# Mutating a helical minibinder against a Clostridium MarR regulator

The binder covered a largely helical surface of a MarR family transcriptional regulator from Clostridium, where aromatic and aliphatic side chains lay among polar and charged ones. The 74-residue minibinder met this surface mainly through its fourth helix, helped by its first and third.

Target sequence: MNDSCDSIGKYISILYRLSGTYFAREFKKLNIGSGQYMFLAFLYNHEGINQEELSNYLSIDKGTTAKALKKLEDEGYISRVQDEKDRRAYRVFITPKGMSIKEEFFSILRGWNDNLINELKPEEIQTLKTLLKKLILLNIQEDFHG

Starting binder: SRRRRRRFLRNIFEIFKEEFAKQGLKDLNDEDEEKFINDPEFFFKLVDELIEAGVSPEELWFIVILYLKYFSNQ

The predicted pose of the binder on its target:
Amino acid sequence: MNDSCDSIGKYISILYRLSGTYFAREFKKLNIGSGQYMFLAFLYNHEGINQEELSNYLSIDKGTTAKALKKLEDEGYISRVQDEKDRRAYRVFITPKGMSIKEEFFSILRGWNDNLINELKPEEIQTLKTLLKKLILLNIQEDFHG
Amino acid sequence: SRRRRRRFLRNIFEIFKEEFAKQGLKDLNDEDEEKFINDPEFFFKLVDELIEAGVSPEELWFIVILYLKYFSNQ
């Protein structure tokens, strides 16, 4: 890596790739793949959601959603139940096994953040958070269509 | 896509409304919903209020990412 590169975007890209490596390693210990953990994270707070609604929430096509849920179901973390009022629909629930790993699951997420800020003072953390939010707000309102 | 964005953001708002009630915070109303859908700064304000009330940032993080994704892609 070229130390003379002053691009903030390059540092953000590197941190993002490092986070991907961390999450892949840590979630593998729970038999959760890179394409699956977002579904489980969402479900911990939204049990009983319709599978189609979940696909829409995550903006992930129905086929990919079904595959991810199938893998989580095979591992025993979720169950799918046909909706009694609409038999074409499936509702998704967290199983007891899925609930038993909830704390470890979220500790992996916290672990990335903890490692990231470990050597920062509280005021540095607040400043960084404020600046990152500002950058997000400025760029999300400019339409990244291309 | 504007119709889909609005529907999705409204569904996220209902999650926030339920969580605000659970935490004993103010009741969010239709005016708050309109701000939520149209103003990411207001969205971040509500996120900060939930975190300050004790909600885990990690539990909110995926909702934040999804909000921003729908807002930026439309």
């Amino acid at each position: 890596m070229n130390d003379s590169c002053d691009s903030i975007g390059k540092y953000i890209s590197i941190l993002y790739r490092l986070s991907g490596t961390y999450f892949a390693r840590e979630f593998k210990k729970l038999n959760i793949g890179s394409g699956q953990y977002m579904f489980l994270a969402f479900l911990y707070n939204h049990e009983g959601i319709n599978q189609e609604e979940l696909s829409n929430y995550l903006s992930i096509d129905k086929g990919t959603t079904a595959k991810a849920l199938k893998k989580l179901e095979d591992e025993g973390y979720i169950s799918r139940v046909q909706d009694e009022k609409d038999r074409r629909a499936y509702r998704v629930f967290i199983t007891p096994k899925g609930m038993s790993i909830k704390e470890e699951f979220f500790s992996i997420l916290r672990g990335w953040n903890d490692n990231l800020i470990n050597e920062l003072k509280p005021e540095e953390i607040q400043t960084l958070k404020t600046l990152l939010k500002k950058l997000i707000l400025l760029n999300i309102q400019e339409d990244f269509h291309g | 896509s504007r119709r889909r964005r609005r529907r999705f953001l409204r569904n996220i708002f209902e999650i926030f409304k339920e969580e605000f009630a659970k935490q004993g915070l103010k009741d969010l109303n239709d005016e708050d919903e309109e701000k939520f859908i149209n103003d990411p700064e207001f969205f971040f304000k509500l996120v900060d209020e939930l975190i300050e009330a004790g909600v885990s940032p990690e539990e909110l993080w995926f909702i934040v990412i999804l909000y921003l994704k729908y807002f930026s892609n439309q």

All structures and changes in binding came from computation, not experiment. Each mutant was made from, and compared with, the incumbent, the best design up to that point.

## Glutamate 41 to aspartate, phenylalanine 62 to tryptophan, leucine 68 to threonine, glutamine 74 to glutamate

The binder's Phe62 lay against the target's Tyr37, Met38, Ala41 and Leu109. Glu41 touched target Leu137, Leu68 met target Ile136, and Gln74 had no steady partner. Predicted binding was weaker, and the mutant could not be placed reliably. Tryptophan may have crowded the hydrophobic site, but the mutations were not separated.

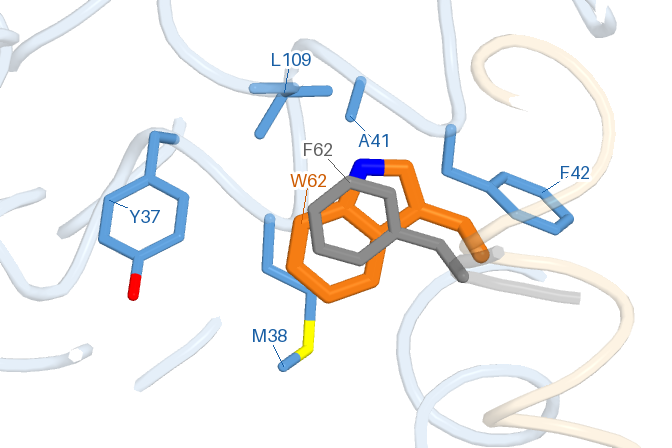
Phenylalanine 62 to tryptophan near Tyr37, Met38, Ala41 and Leu109, with the old side chain gray, the new one orange and target residues blue. Throughout, dashed lines are the polar contacts of just the one model drawn; the text goes by what most predictions agree on, which may be fewer bonds.

## Glutamate 59 to glutamine

Glu59, in the binder's fourth helix, rested on the target's Phe106. The mutation was predicted to be deleterious and left the binding mode uncertain. Glutamine keeps the shape while removing the charge, so the packing contact alone did not explain the result.

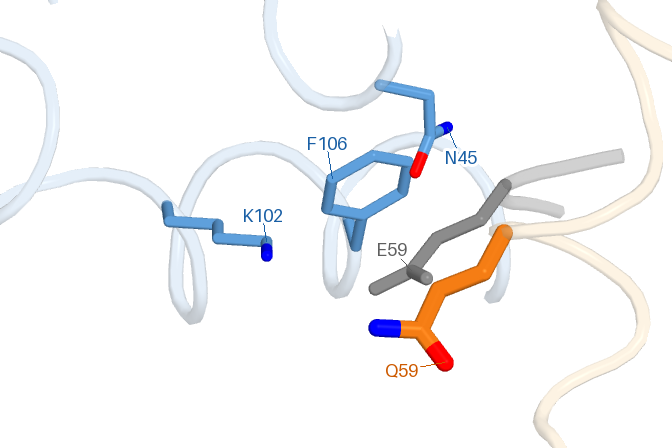
Glutamate 59 to glutamine near target Asn45, Lys102 and Phe106.

## Proline 40 to arginine

Pro40, in the binder's third helix, packed against the target's Leu137 and Ile140. Arginine was predicted to destabilize the complex severely, and no dependable model emerged. A long, charged side chain probably suited this apolar patch less than a compact ring.

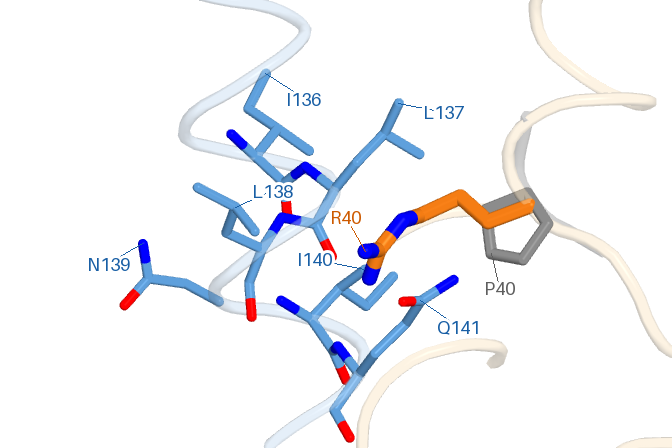
Proline 40 to arginine, overlaid on the earlier pose near target Leu137 and Ile140.

## Aspartate 48 to histidine

From the same helix, the binder's Asp48 formed a salt bridge with the target's Lys133. Histidine was predicted to diminish binding. The mutant's position was unresolved, but losing the negative partner for that lysine was a plausible cause.

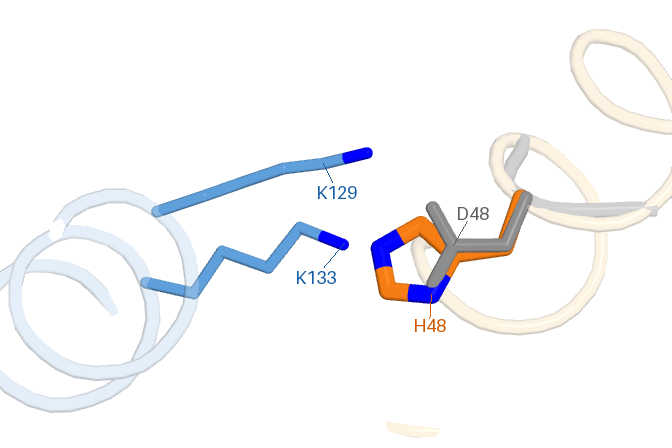
Aspartate 48 to histidine, overlaid on the earlier pose near target Lys129 and Lys133.

## Phenylalanine 44 to tryptophan, glutamate 59 to leucine, isoleucine 63 to glycine, leucine 66 to methionine

The binder's Phe44 covered the target's Lys133, Ile136 and Leu137, while Leu66 met target Phe42, Tyr57 and Leu58. Glu59 touched target Phe106, and Ile63 grazed target His46. Together these mutations made predicted binding far weaker, with no trustworthy arrangement of the chains. Glycine may have loosened the fourth helix, or the other substitutions may have disturbed packing.

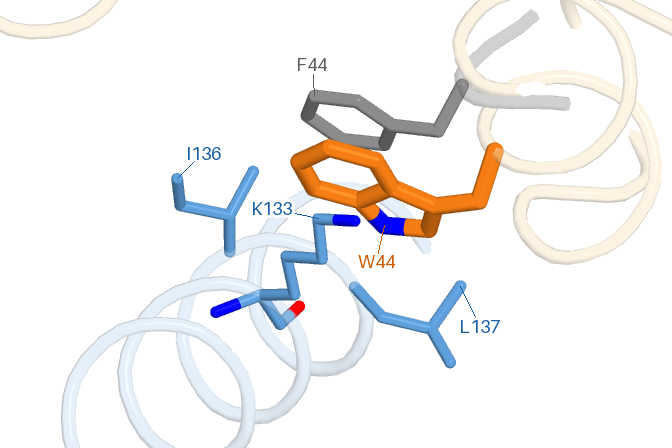
Phenylalanine 44 to tryptophan near target Lys133, Ile136 and Leu137.

## Glutamate 33 to leucine, glutamate 59 to lysine, leucine 68 to valine, asparagine 73 to serine

The binder's Glu59 and Leu68 contacted the target's Phe106 and Ile136, respectively, whereas Glu33 and Asn73 made no lasting contact. The combination was predicted to be neutral, and the incumbent stayed.

Val68 reached target Ile140 as well as Ile136, Lys59 only brushed target Asn45 and Phe106, and Leu33 and Ser73 remained unengaged. Binder Trp61 gained target Phe23 and Leu109, while Pro40 lost target Leu137 and Phe62 lost target Leu109. Gains and losses may have cancelled.

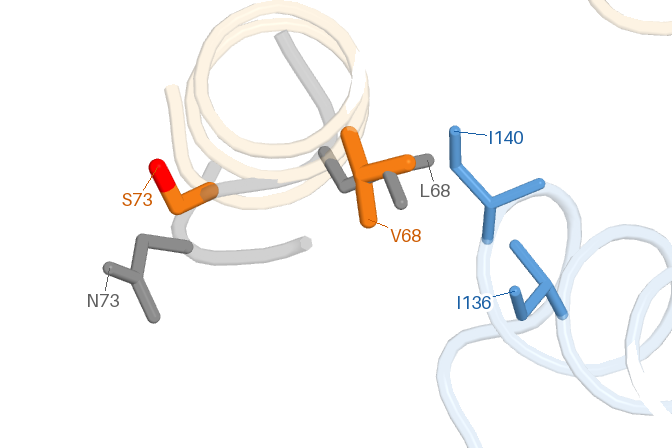
Leucine 68 to valine and asparagine 73 to serine, with target Ile136 and Ile140.

## Aspartate 48 to asparagine, phenylalanine 71 to tyrosine, serine 72 to arginine, glutamine 74 to asparagine

The binder's Asp48 paired with the target's Lys133, Phe71 and Ser72 both touched target Ile140, and Gln74 had no regular contact. This mutant was predicted to be strongly deleterious and could not be positioned with confidence. Removing the salt bridge and putting arginine beside an apolar residue could each have contributed.

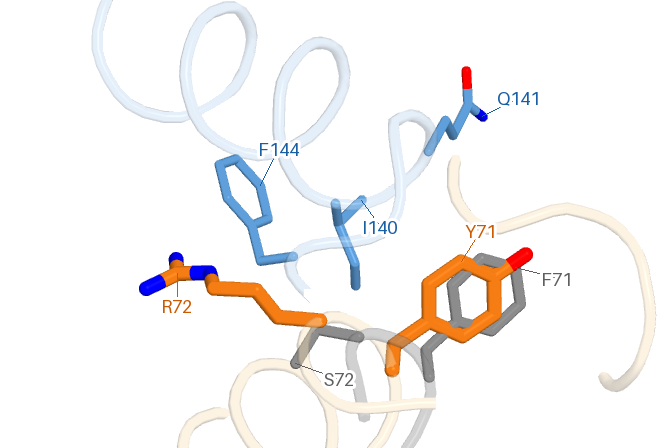
Phenylalanine 71 to tyrosine and serine 72 to arginine, overlaid on the earlier pose near target Ile140, Gln141 and Phe144.

## Arginine 4 to threonine, asparagine 11 to valine, isoleucine 15 to threonine, phenylalanine 62 to tyrosine

In the binder's first helix, Arg4 skimmed the target's Asn56, Asn11 met target Tyr57, and Ile15 met target His46. Phe62 occupied its hydrophobic site around target Met38. The set was predicted to destabilize the complex, whose geometry became uncertain. Burying a tyrosine hydroxyl may have been costly, although the first-helix mutations could also have been responsible.

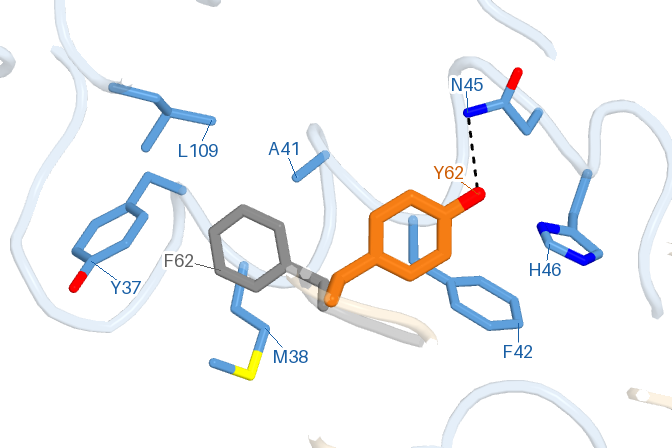
Phenylalanine 62 to tyrosine near target Tyr37, Met38, Ala41 and Leu109.

## Glutamate 58 to phenylalanine

Glu58, in the binder's fourth helix, lay against the target's Leu109 and Arg110. With phenylalanine, predicted binding was stronger, and this mutant became the incumbent.

Phe58 kept those partners and added target Asn113. Binder Trp61 reached target Leu109, Ile63 packed against target Asn45, and Glu59 made a backbone hydrogen bond to that asparagine. Leu66 lost target Tyr57, and Lys69 stopped packing against target Ser59. An aromatic ring probably covered the leucine and the arginine's aliphatic stem better than a carboxylate had.

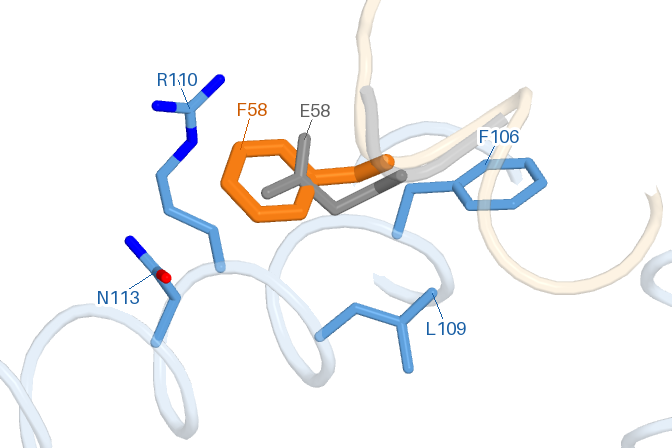
Glutamate 58 to phenylalanine near target Phe106, Leu109, Arg110 and Asn113.

## Phenylalanine 62 to histidine

The binder's Phe62 still sat among the target's Tyr37, Met38, Ala41 and Leu109. Histidine was predicted to diminish binding sharply, leaving no credible model of the complex. The smaller, polar ring probably filled this site poorly. Together with the tryptophan and tyrosine mutants, this suggested that aromaticity alone was insufficient.

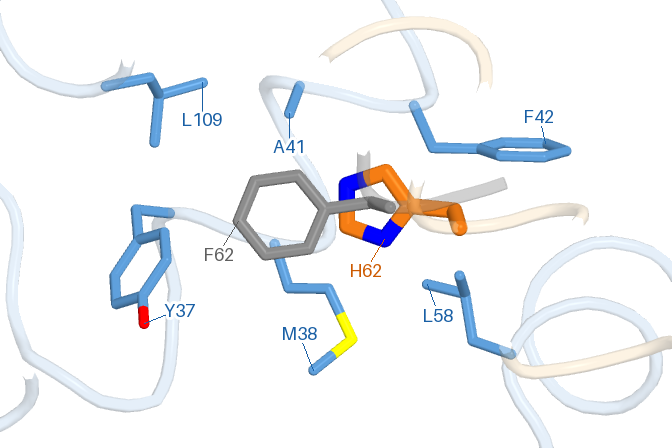
Phenylalanine 62 to histidine near target Tyr37, Met38, Ala41 and Leu109.

## Isoleucine 12 to leucine

Ile12, in the binder's first helix, had no consistent contact with the target. Predicted binding was essentially unchanged, and the mutation was not kept. Leu12 was equally unengaged, so this conservative swap probably left the interface alone.

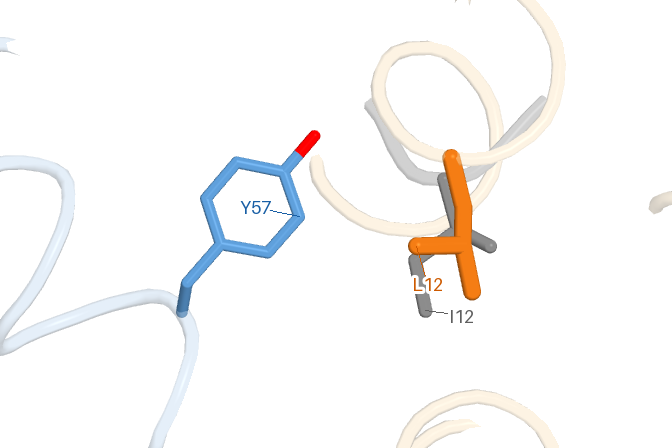
Isoleucine 12 to leucine, with target Tyr57.

## Leucine 66 to glutamate

Leu66, in the binder's fourth helix, nestled against the target's Phe42 and Leu58. The mutation was predicted to be highly deleterious, and the binder found no reliable placement. A carboxylate there would probably have shed water without gaining a compensating partner.

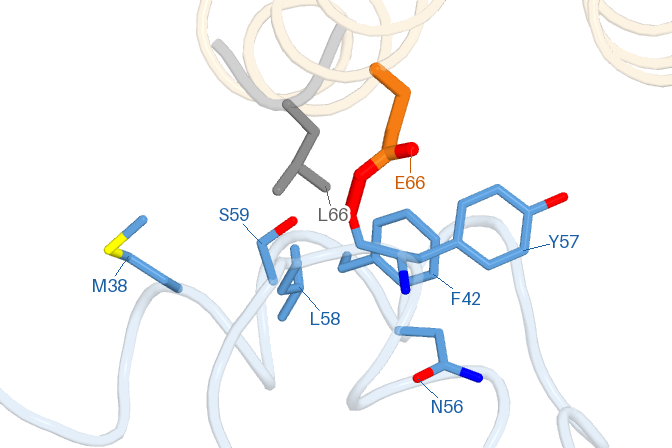
Leucine 66 to glutamate near target Phe42, Tyr57 and Leu58.

## Glutamate 59 to methionine

The binder's Glu59 now combined packing against the target's Phe106 with the backbone hydrogen bond to target Asn45. Predicted binding was much weaker with methionine, and the fit was indeterminate. This partly polar site may have disfavored an apolar side chain, consistent with the earlier leucine and lysine mutants.

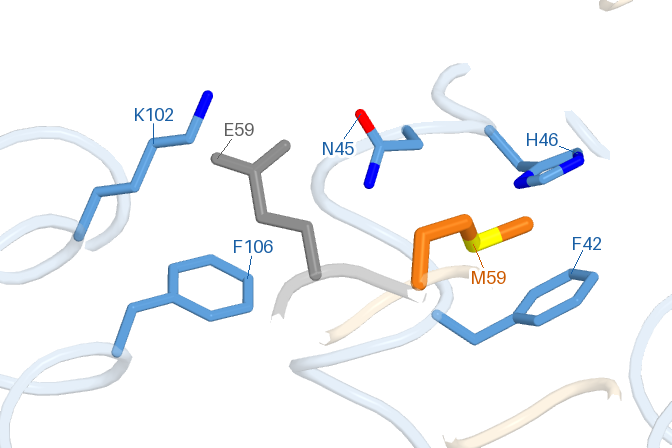
Glutamate 59 to methionine near target Asn45, Lys102 and Phe106.

## Glutamate 59 to glutamine, alongside Phe58

The same binder glutamate, touching target Asn45 and Phe106, was changed to its amide. This was predicted to destabilize the complex. Gln59 retained the backbone hydrogen bond but lost Phe106, which may have mattered. Charge alone was an incomplete explanation, since lysine had been tolerated among other mutations.

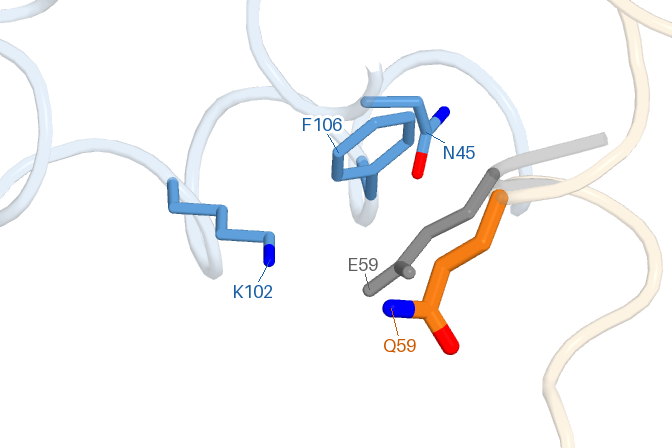
Glutamate 59 to glutamine beside target Asn45, Lys102 and Phe106.

## Leucine 68 to valine

Leu68, in the binder's fourth helix, contacted the target's Ile136. Valine was predicted to boost binding and joined Phe58 in the incumbent. Val68 touched both target Ile136 and Ile140, suggesting that a shorter apolar side chain fitted the pair better. Its benefit may have been masked in the earlier combination.

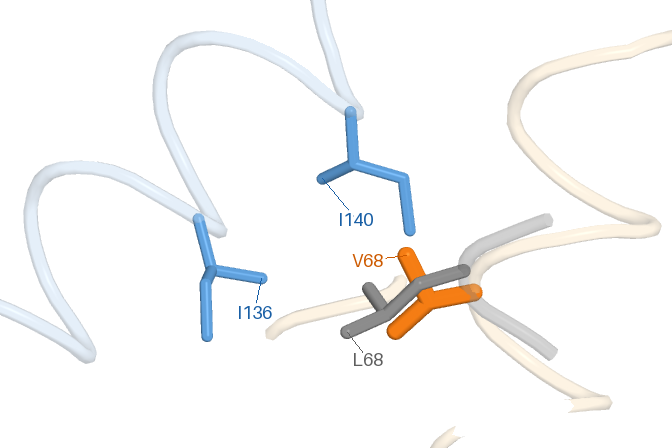
Leucine 68 to valine near target Ile136 and Ile140.

## Asparagine 11 to glycine, glutamate 19 to lysine, serine 56 to aspartate, phenylalanine 71 to alanine

The binder's Asn11 packed against and hydrogen-bonded to the target's Tyr57, and Phe71 leaned on target Ile140. Glu19 and the loop residue Ser56 lacked steady partners. The combination was predicted to be beneficial and became the incumbent.

Lys19 packed against and hydrogen-bonded to target Asn45, and Asp56 formed a salt bridge with target Arg110. Gly11 and Ala71 only grazed the former partners. Binder Phe8 gained packing with target Asn56, Glu59 with target Lys102, and Ile63 with target Phe42. The new polar pairs may have outweighed the lost contacts, but no mutation was isolated.

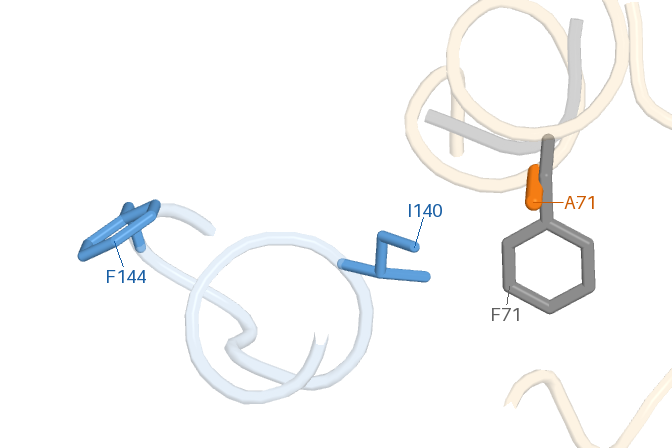
Phenylalanine 71 to alanine near target Ile140 and Phe144.

## The resulting design

The best design carried Gly11, Lys19, Asp56, Phe58, Val68 and Ala71. Its interface was modelled confidently, and its predicted binding was far stronger than the starting binder's.

Final binder: SRRRRRRFLRGIFEIFKEKFAKQGLKDLNDEDEEKFINDPEFFFKLVDELIEAGVDPFELWFIVILYVKYASNQ

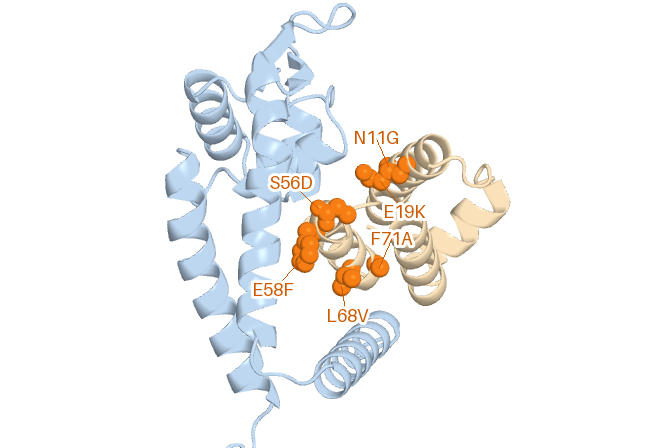
The final complex, with the target pale blue, the binder pale orange and side chains that differ from the start as orange spheres.

## What the target wanted

The predictions favored a hydrophobic core on the binder's fourth helix: phenylalanine at 62 against target Tyr37, Met38, Ala41 and Leu109, leucine at 66 against target Phe42 and Leu58, and phenylalanine at 58 over target Leu109 and Arg110, with Trp61 nearby. The target's Ile136, Leu137 and Ile140 suited compact apolar residues at binder positions 40 and 68, alongside Phe44.

Around this core, they favored glutamate at binder position 59, which ultimately formed a salt bridge with target Lys102, and aspartate at 48, although its bridge to target Lys133 was absent from the final interface. Binder Lys19 and Asp56 were supported only as part of a combination. The clearest changes to avoid were arginine at 40, histidine at 48 or 62, glutamate at 66, and methionine or glutamine at 59.